Biochemist: The target is an alpha/beta hydrolase from Pseudomonadota: MHFYKLLILVLAVAVSSARAELPDYQAFTAQGTHLLLWVSSERGRAEPEVQAAQKLATQGVEVWSLDPLYAYFLPQLSRSMDAISQQDMADWLRSALASGKRVSVLAVSRAAVPVLRAAALLEPAQRRQIGVVLMYPNLYTVAEPLAAPDYLDLGPLKGLRVRILQPRRSAATPWLPGLVEHLKVYGATVESVVLENVREGYWARETPTEFEIAEGRRMDGLLLREMKALGQK

The starting nanobody, numbered sequentially along the chain, is: EVQLQASGGGLVQPGGSLRLSCAASGITVSDYIMSWYRQAPGKQREVVATIIRDGATVYQDSVEGRFTISRDMAKNTVYLQMNSLKPEDTAVYFCNAKKFLASGAGYWGQGTQVTVSS

Co-folded model of the target and the binder:
Amino acid sequence: MHFYKLLILVLAVAVSSARAELPDYQAFTAQGTHLLLWVSSERGRAEPEVQAAQKLATQGVEVWSLDPLYAYFLPQLSRSMDAISQQDMADWLRSALASGKRVSVLAVSRAAVPVLRAAALLEPAQRRQIGVVLMYPNLYTVAEPLAAPDYLDLGPLKGLRVRILQPRRSAATPWLPGLVEHLKVYGATVESVVLENVREGYWARETPTEFEIAEGRRMDGLLLREMKALGQK
Amino acid sequence: EVQLQASGGGLVQPGGSLRLSCAASGITVSDYIMSWYRQAPGKQREVVATIIRDGATVYQDSVEGRFTISRDMAKNTVYLQMNSLKPEDTAVYFCNAKKFLASGAGYWGQGTQVTVSS
Repeated sequence: MHFYKLLILVLAVAVSSARAELPDYQAFTAQGTHLLLWVSSERGRAEPEVQAAQKLATQGVEVWSLDPLYAYFLPQLSRSMDAISQQDMADWLRSALASGKRVSVLAVSRAAVPVLRAAALLEPAQRRQIGVVLMYPNLYTVAEPLAAPDYLDLGPLKGLRVRILQPRRSAATPWLPGLVEHLKVYGATVESVVLENVREGYWARETPTEFEIAEGRRMDGLLLREMKALGQK
Repeated sequence: EVQLQASGGGLVQPGGSLRLSCAASGITVSDYIMSWYRQAPGKQREVVATIIRDGATVYQDSVEGRFTISRDMAKNTVYLQMNSLKPEDTAVYFCNAKKFLASGAGYWGQGTQVTVSS
């Protein structure tokens, strides 16, 4: 009885310590020609995202995984993303281009803000070398309740190819056409895909559907398809 | 050697003010993400204010409008001005310095106690 109680206490401490030690920035090396920069949402990097990055690396895609709010020691708030240094992020994009690999960037939710603002700081020729996948991007300002959304100002995006992955089961999905047009105003080439039968962050739901669990396990395949689609243009 | 020297804590009545200082050596504060954390008894350490390379600041909701983080480049020092203090602000306050994309938790100062009590 006493031995069993001590074991339970040790296990609880170990689990807590392991989660607190997850790195804010991790590289998953691979020998292929493609590099994916993965910028996690304001909710932090989830374990299924780490697993997907590992699977991509076994398929020859190098992944640089960033939890940006943890990297900045910022509160896990949507508006914390707005404070991330555009210059730091642009420097990071330039270092990815310096690898000589084909660069794609995945930005989840409000991580779209620092990624797009950083892309706007690049020379147009550099922007043409980068493709961006936005997973349910949150580019909205704080607006009046029930009002149509306003969008954050970005910067010039001419030359940037953007693919938006939008879950069907999201309150933001009716506004997808307006978001697409907003990005086009800045000069981006934009395509959107609706992901049927899933909610935002489906890989990390507290009570996921069976379909969401299956789709979460296939994120590597989804991202490979999106990276291929970015490269065709 | 990197050292962060936190000071300025003390006992204050509700509604009062304190200014915490974090004097840095071995780093240049403007090259780092500089943060103030606090830890109340029995609670997890939490970030309350951050100032980054570009000078942008971010605050925890419970302190926004009351606390101000700033830095003085000539003194290589980061400040936390705490106004309208409440009993729930009672904690040990720590400063932290971390470089963007560096692994690990960065550098920590020793704590300074803030106690808000009538």

Structural biologist: Every structure and every effect on binding here is a computer prediction, with nothing measured.

Biochemist: The first mutant combines I52L and R53T in CDR2 with A105G in CDR3. What do the original residues touch?

Structural biologist: Ile52 rests against the target's Tyr72, Ile84 and Ser85, Arg53 forms salt bridges with its Asp88 and Asp91, and Ala105 grazes its Phe73. The mutant is predicted to bind more weakly and cannot be placed reliably. Losing the charge pairing may contribute, but the changes are not separated. The starting design remains the parent.

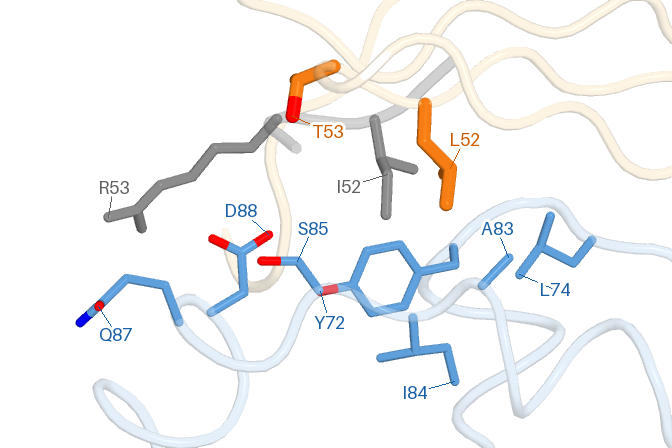
I52L and R53T near the target's Tyr72, Ile84, Ser85 and Asp88, with old side chains gray, new ones orange and target residues blue. These views use one predicted model apiece and draw its polar contacts as dashes; only those that persist from model to model count as bonds in the text.

Biochemist: What about I33L, in CDR1?

Structural biologist: Ile33 lies against the target's Tyr72. Predicted binding is weaker with leucine, and no dependable pose emerges. The two are equally large but branch at different carbons, so shape may matter beside that ring.

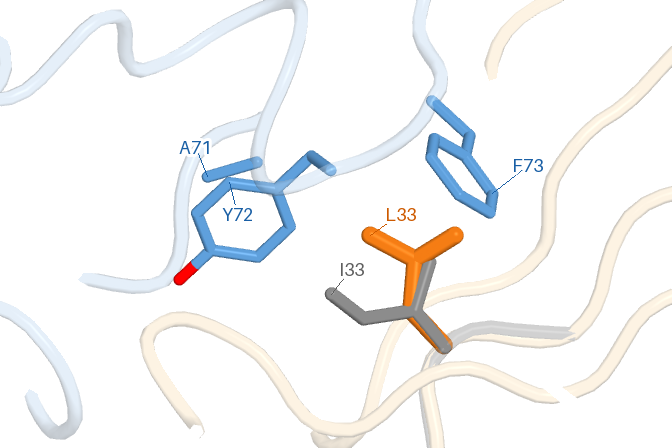
I33L beside the target's Ala71, Tyr72 and Phe73.

Biochemist: And I33V with A56G in CDR2 and F100I in CDR3?

Structural biologist: Ile33 and Phe100 both meet the target's Tyr72, Phe100 also reaches its Asp88, and Ala56 touches its Ala83. This mutant is expected to bind more weakly, again with its placement uncertain. Every change trims a side chain, which could leave the surfaces poorly filled.

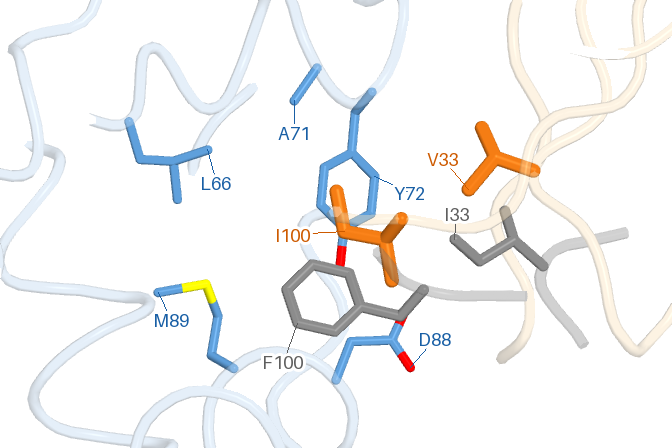
F100I and I33V near the target's Tyr72, Asp88 and Met89.

Biochemist: What does N96G do in CDR3?

Structural biologist: Asn96 presses against the target's Phe73. The mutant is predicted to bind much more tightly and becomes the parent. Glycine hardly touches the ring, and the nanobody shifts. Its framework Val47 gains the target's Phe73 and Leu74, while its Ile52 leaves Tyr72, Ile84 and Ser85 for Ala83. I infer that removing the side chain gives Phe73 room to settle.

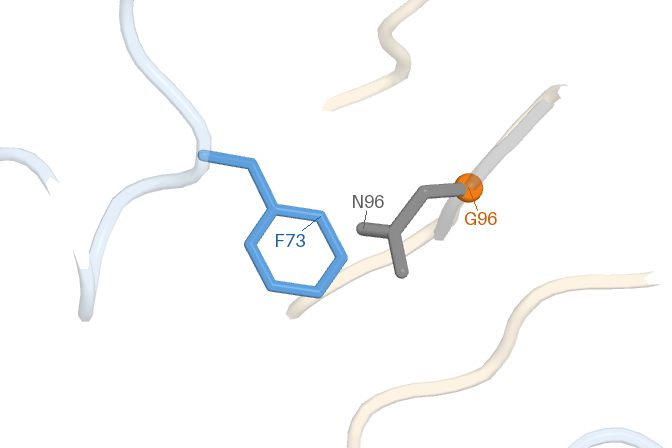
N96G next to the target's Phe73.

Biochemist: Suppose we add I52K, plus G104L and G106P in CDR3.

Structural biologist: Ile52 now sits on the target's Ala83, while the glycines skim its stretch from Arg19 to Asp24. Much weaker binding is predicted, so the parent stays. Lys52 hydrogen-bonds to the Ala83 backbone, Leu104 only brushes Asp24, and Pro106 makes no lasting contact. Replacing the glycines may restrict a loop that needs their freedom, though the lysine could also be responsible.

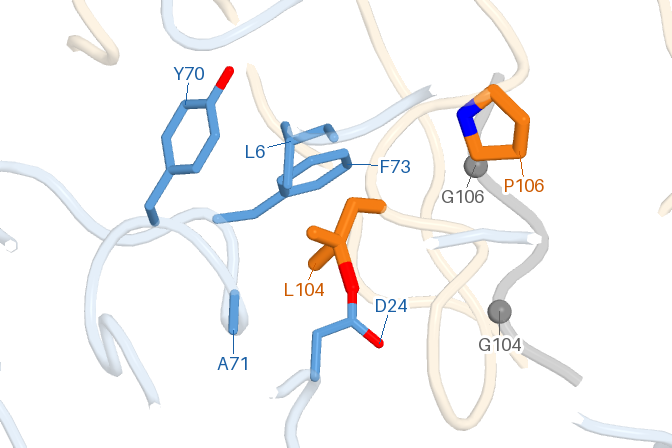
G106P and G104L with the target's Asp24, Tyr70, Ala71 and Phe73.

Biochemist: How about D31S, A56T and A102V, one in each CDR?

Structural biologist: None of the old residues holds a steady target contact in the parent. Together the changes are predicted to tighten binding, and all are carried forward. Ser31 and Thr56 remain out of contact, but Val102 nestles against the target's Tyr25 and Trp92 and makes a backbone hydrogen bond to Tyr72. The binder's Leu101 and Gly106 gain backbone bonds to Asp88 and Glu21, respectively. Valine covering aromatic surface is a plausible reason, although it is never tried alone.

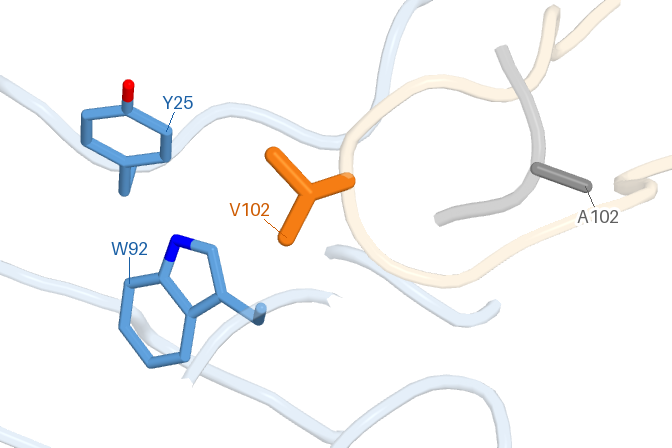
A102V beside the target's Tyr25 and Trp92.

Biochemist: Back at position 96, what happens with G96L?

Structural biologist: Gly96 has only a glancing contact with the target's Phe73. With leucine, the nanobody is predicted to bind far more weakly, so glycine stays. Leu96 does pack against the ring, but the pose moves and the binder's Leu101 loses its packing on Tyr72 and its bond to Asp88. Both asparagine and leucine fare worse than glycine, suggesting that this spot needs space more than contact.

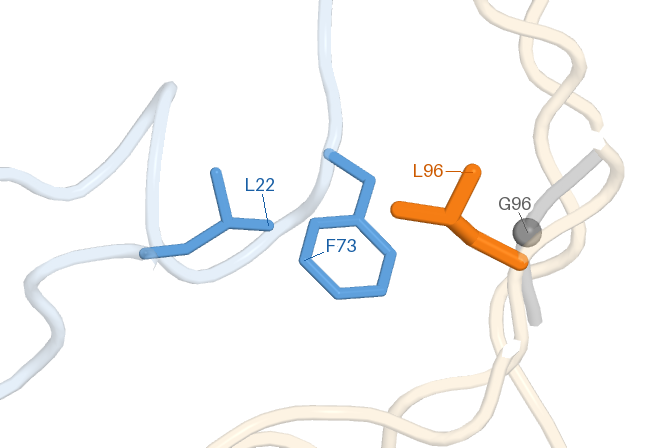
G96L near the target's Leu22 and Phe73.

Biochemist: Take I52L and R53N together with L101Y in CDR3.

Structural biologist: Ile52 brushes the target's Ala83, and Arg53 pairs with its Asp88. Leu101 lies among its Tyr72, Asp88 and Met89, making backbone bonds to the first two. The prediction is much weaker binding, and the parent is kept. In a shifted pose, Leu52 rests on Ala83, but Asn53 and Tyr101 hold no steady contact. Asparagine lacks arginine's charge and reach, and tyrosine may be too bulky for leucine's niche.

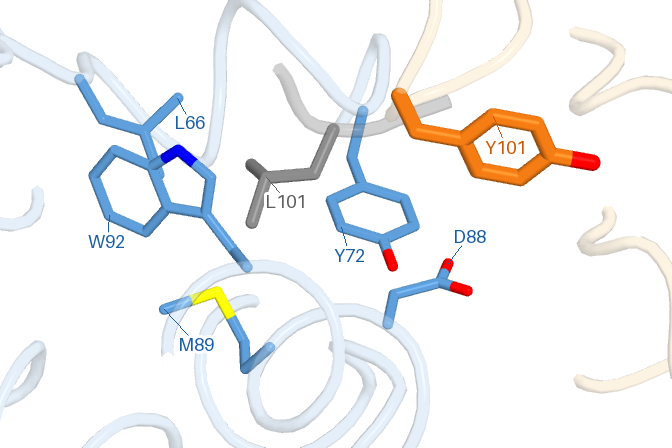
L101Y amid the target's Leu66, Tyr72, Asp88, Met89 and Trp92.

Biochemist: What comes of F100N with A105G?

Structural biologist: By now Phe100 only skims the target's Tyr72 and Asp88, and Ala105 its Leu22. This pair is predicted to bind more tightly, giving a new parent. Both new residues touch lightly too, but other binder residues gain polar contacts. Arg53 hydrogen-bonds to the target's Tyr72, while Lys98 forms a salt bridge, and Gly104 a backbone bond, with its Asp24. Less bulk may let the loops seat better.

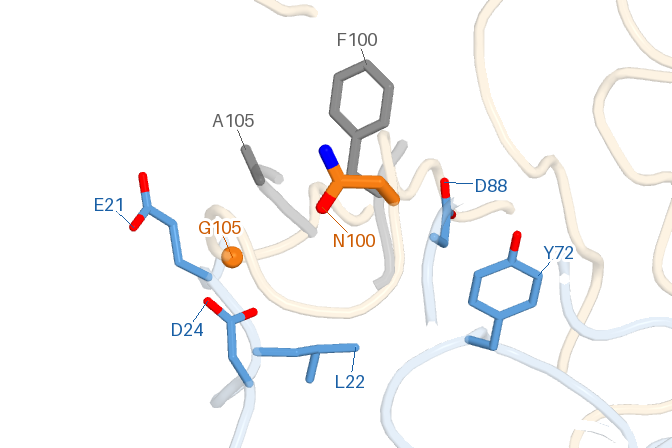
F100N and A105G with the target's Glu21, Leu22, Asp24, Tyr72 and Asp88.

Biochemist: And N100K from there?

Structural biologist: Asn100 grazes the target's Ala71, Tyr72 and Asp88. Predicted binding is essentially unchanged, so asparagine is retained. Lysine merely brushes Tyr72 and Asp88, forming no salt bridge. A nearby opposite charge apparently adds little unless the groups actually pair.

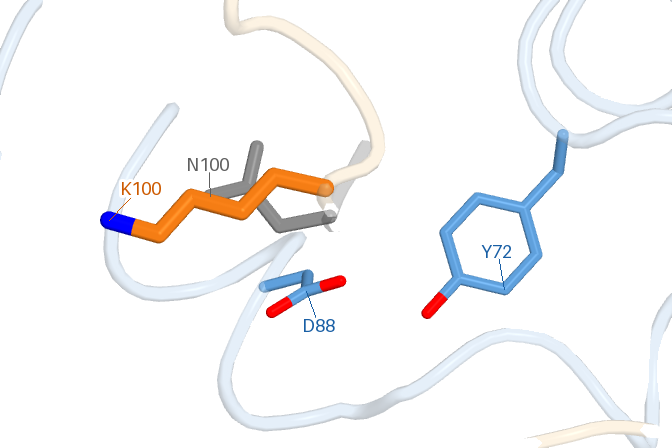
N100K beside the target's Tyr72 and Asp88.

Biochemist: What about L101K with G105N?

Structural biologist: Leu101 fits against the target's Leu66, Tyr72, Asp88 and Met89, with a backbone bond to Asp88. Gly105 skims its Glu21, Leu22 and Asp24. The mutant is expected to bind more weakly than the parent. Lys101 finds a salt bridge with the target's Asp91 but abandons leucine's contacts, and Asn105 just grazes Asp24. The binder's Arg53 also loses Tyr72 and Asp88. The new charge pair seems poor compensation, though the asparagine may share the blame.

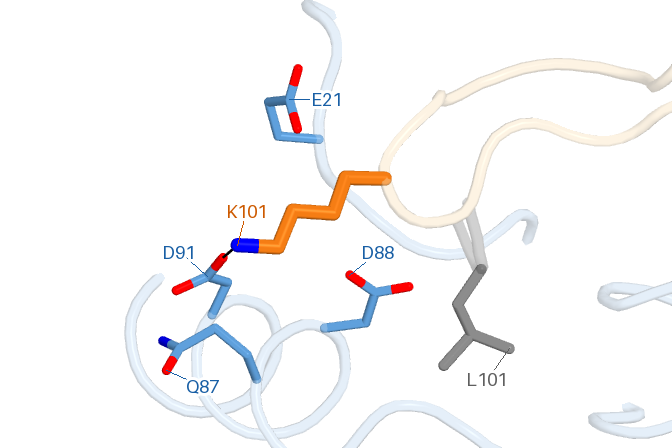
L101K near the target's Gln87, Asp88 and Asp91.

Biochemist: How do L101P, G104S and Y107D fare, all in CDR3?

Structural biologist: Leu101 occupies that same niche, Gly104 bonds through its backbone to the target's Asp24, and Tyr107 leans on its Arg19. Binding is predicted to be far weaker. Pro101 keeps Tyr72 and Asp88 but loses Leu66, Met89 and the hydrogen bond; proline has no backbone NH to donate. Ser104 loses the bond to Asp24, and Asp107 has no steady partner. Any of these losses could matter.

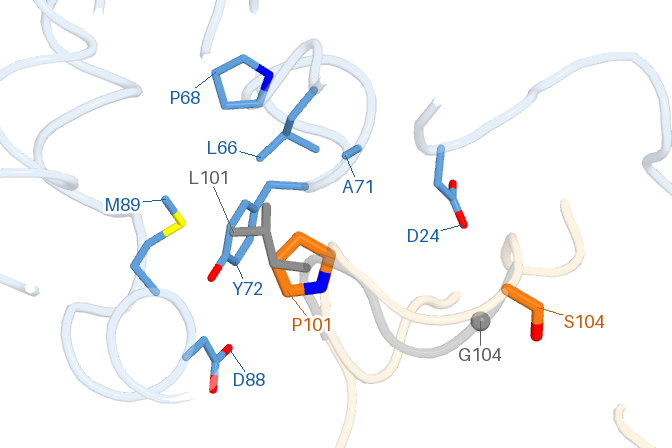
L101P and G104S with the target's Asp24, Leu66, Tyr72, Asp88 and Met89.

Biochemist: What if N100F restores the original residue?

Structural biologist: The parent's Asn100 lies lightly against the target's Ala71, Tyr72 and Asp88. Phenylalanine is predicted to weaken binding, so it is not adopted. It packs against Asp88, and the binder's Arg53 loses its hydrogen bond to Tyr72. The ring may crowd this polar junction in a way that asparagine and flexible lysine avoid. This also supports a role for F100N in the earlier gain.

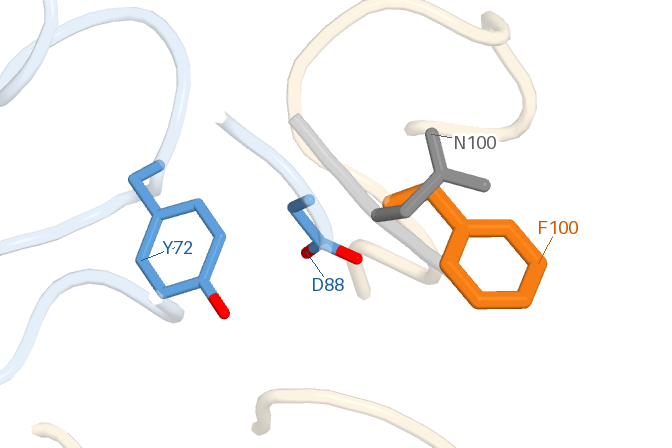
N100F beside the target's Tyr72 and Asp88.

Biochemist: Consider I33M with A97F and N100S in CDR3.

Structural biologist: Ile33 rests on the target's Tyr72, Ala97 grazes its Phe73, and Asn100 has those same light contacts. The combination is predicted to bind much more weakly. Met33 reaches Tyr72 and Leu74, but Phe97 and Ser100 scarcely engage the target. The binder's Ile52 loses Ala83, and its Arg53 loses Tyr72 and Asp88. Added bulk may dislodge CDR2, but the contacts do not single out a cause.

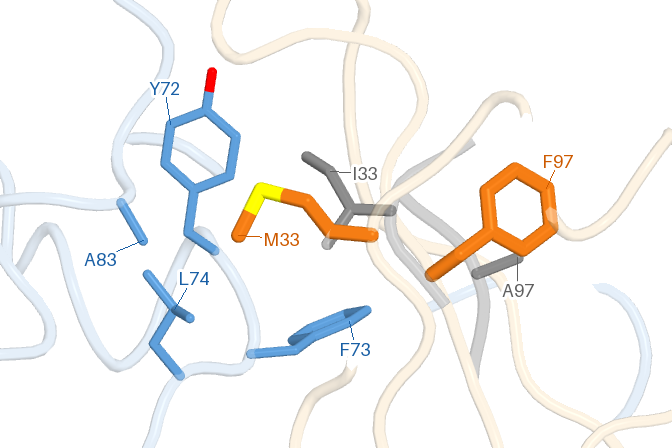
I33M and A97F near the target's Tyr72, Phe73, Leu74 and Ala83.

Biochemist: And I52L and R53T, this time with Y107P?

Structural biologist: Ile52 contacts the target's Ala83, Arg53 holds its Tyr72 and Asp88, and Tyr107 lies on its Arg19. Weaker binding is predicted, leaving the parent in place. Leu52 keeps Ala83, Thr53 makes no lasting contact, and Pro107 meets the target's Tyr4 instead. The binder's Trp108 also loses Phe73. Arginine's loss is a reasonable suspect, but it always comes with I52L and another change.

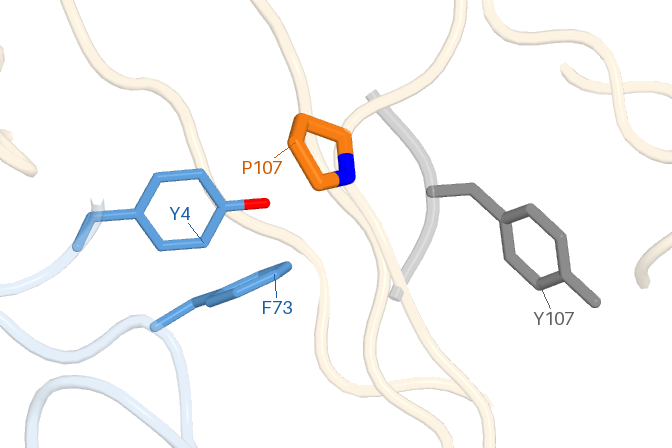
Y107P with the target's Tyr4 and Phe73.

Biochemist: What about T50I and V58Y in CDR2?

Structural biologist: Thr50 hydrogen-bonds to the backbone of the target's Phe73 and touches its Leu74, while Val58 fits against its Leu74, Pro75 and Ser80. The mutant is predicted to bind far more weakly, with no trustworthy pose. Isoleucine lacks threonine's hydroxyl, and tyrosine may overfill valine's space, so either could be responsible.

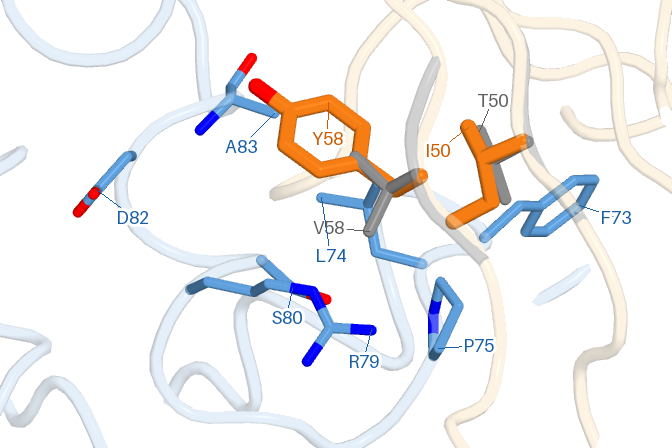
V58Y and T50I near the target's Phe73, Leu74, Pro75 and Ser80.

Biochemist: Which design comes out best overall?

Structural biologist: The one carrying D31S, A56T, N96G, F100N, A102V and A105G. It has a confidently modelled interface and is predicted to bind much more tightly than the start. Its sequence is: EVQLQASGGGLVQPGGSLRLSCAASGITVSSYIMSWYRQAPGKQREVVATIIRDGTTVYQDSVEGRFTISRDMAKNTVYLQMNSLKPEDTAVYFCGAKKNLVSGGGYWGQGTQVTVSS

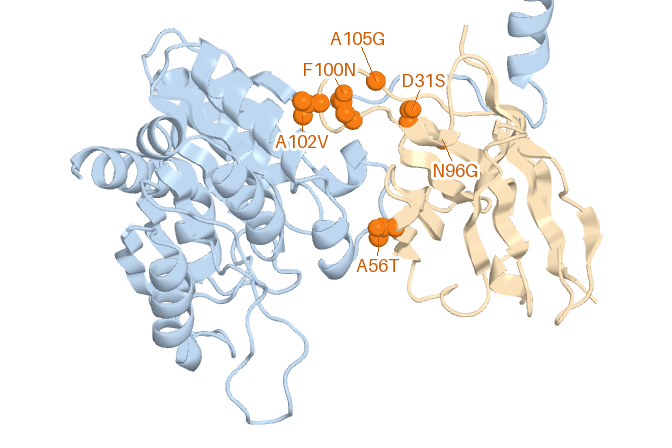
The final complex, with the target pale blue, the binder pale orange and side chains that differ from the start as orange spheres.

Biochemist: So what does this target want from a binder?

Structural biologist: The predictions favor a close fit around its Tyr72 to Pro75 segment, supplied by the binder's Ile33, Val47, Thr50 and Val58, with threonine's hydroxyl bonding to the target backbone. Glycine at 96 appears to leave room for the target's Phe73. Medium-sized hydrophobic residues at 101 and 102 cover its Leu66, Met89, Tyr25 and Trp92.

Around these, the binder's Arg53 pairs with the target's Asp88, Lys98 with Asp24, and Asp61 and Glu64 with Arg79, though the roles of these pairs are not isolated. Position 100 accepts asparagine or lysine, and the best design has glycines from 104 to 106.

Single changes argue against asparagine or leucine at 96, leucine at 33 and phenylalanine at 100. Combined changes suggest, less firmly, avoiding the replacement of Arg53 or Leu101, bulkier residues at 50 and 58, and stiffening the glycine stretch of CDR3.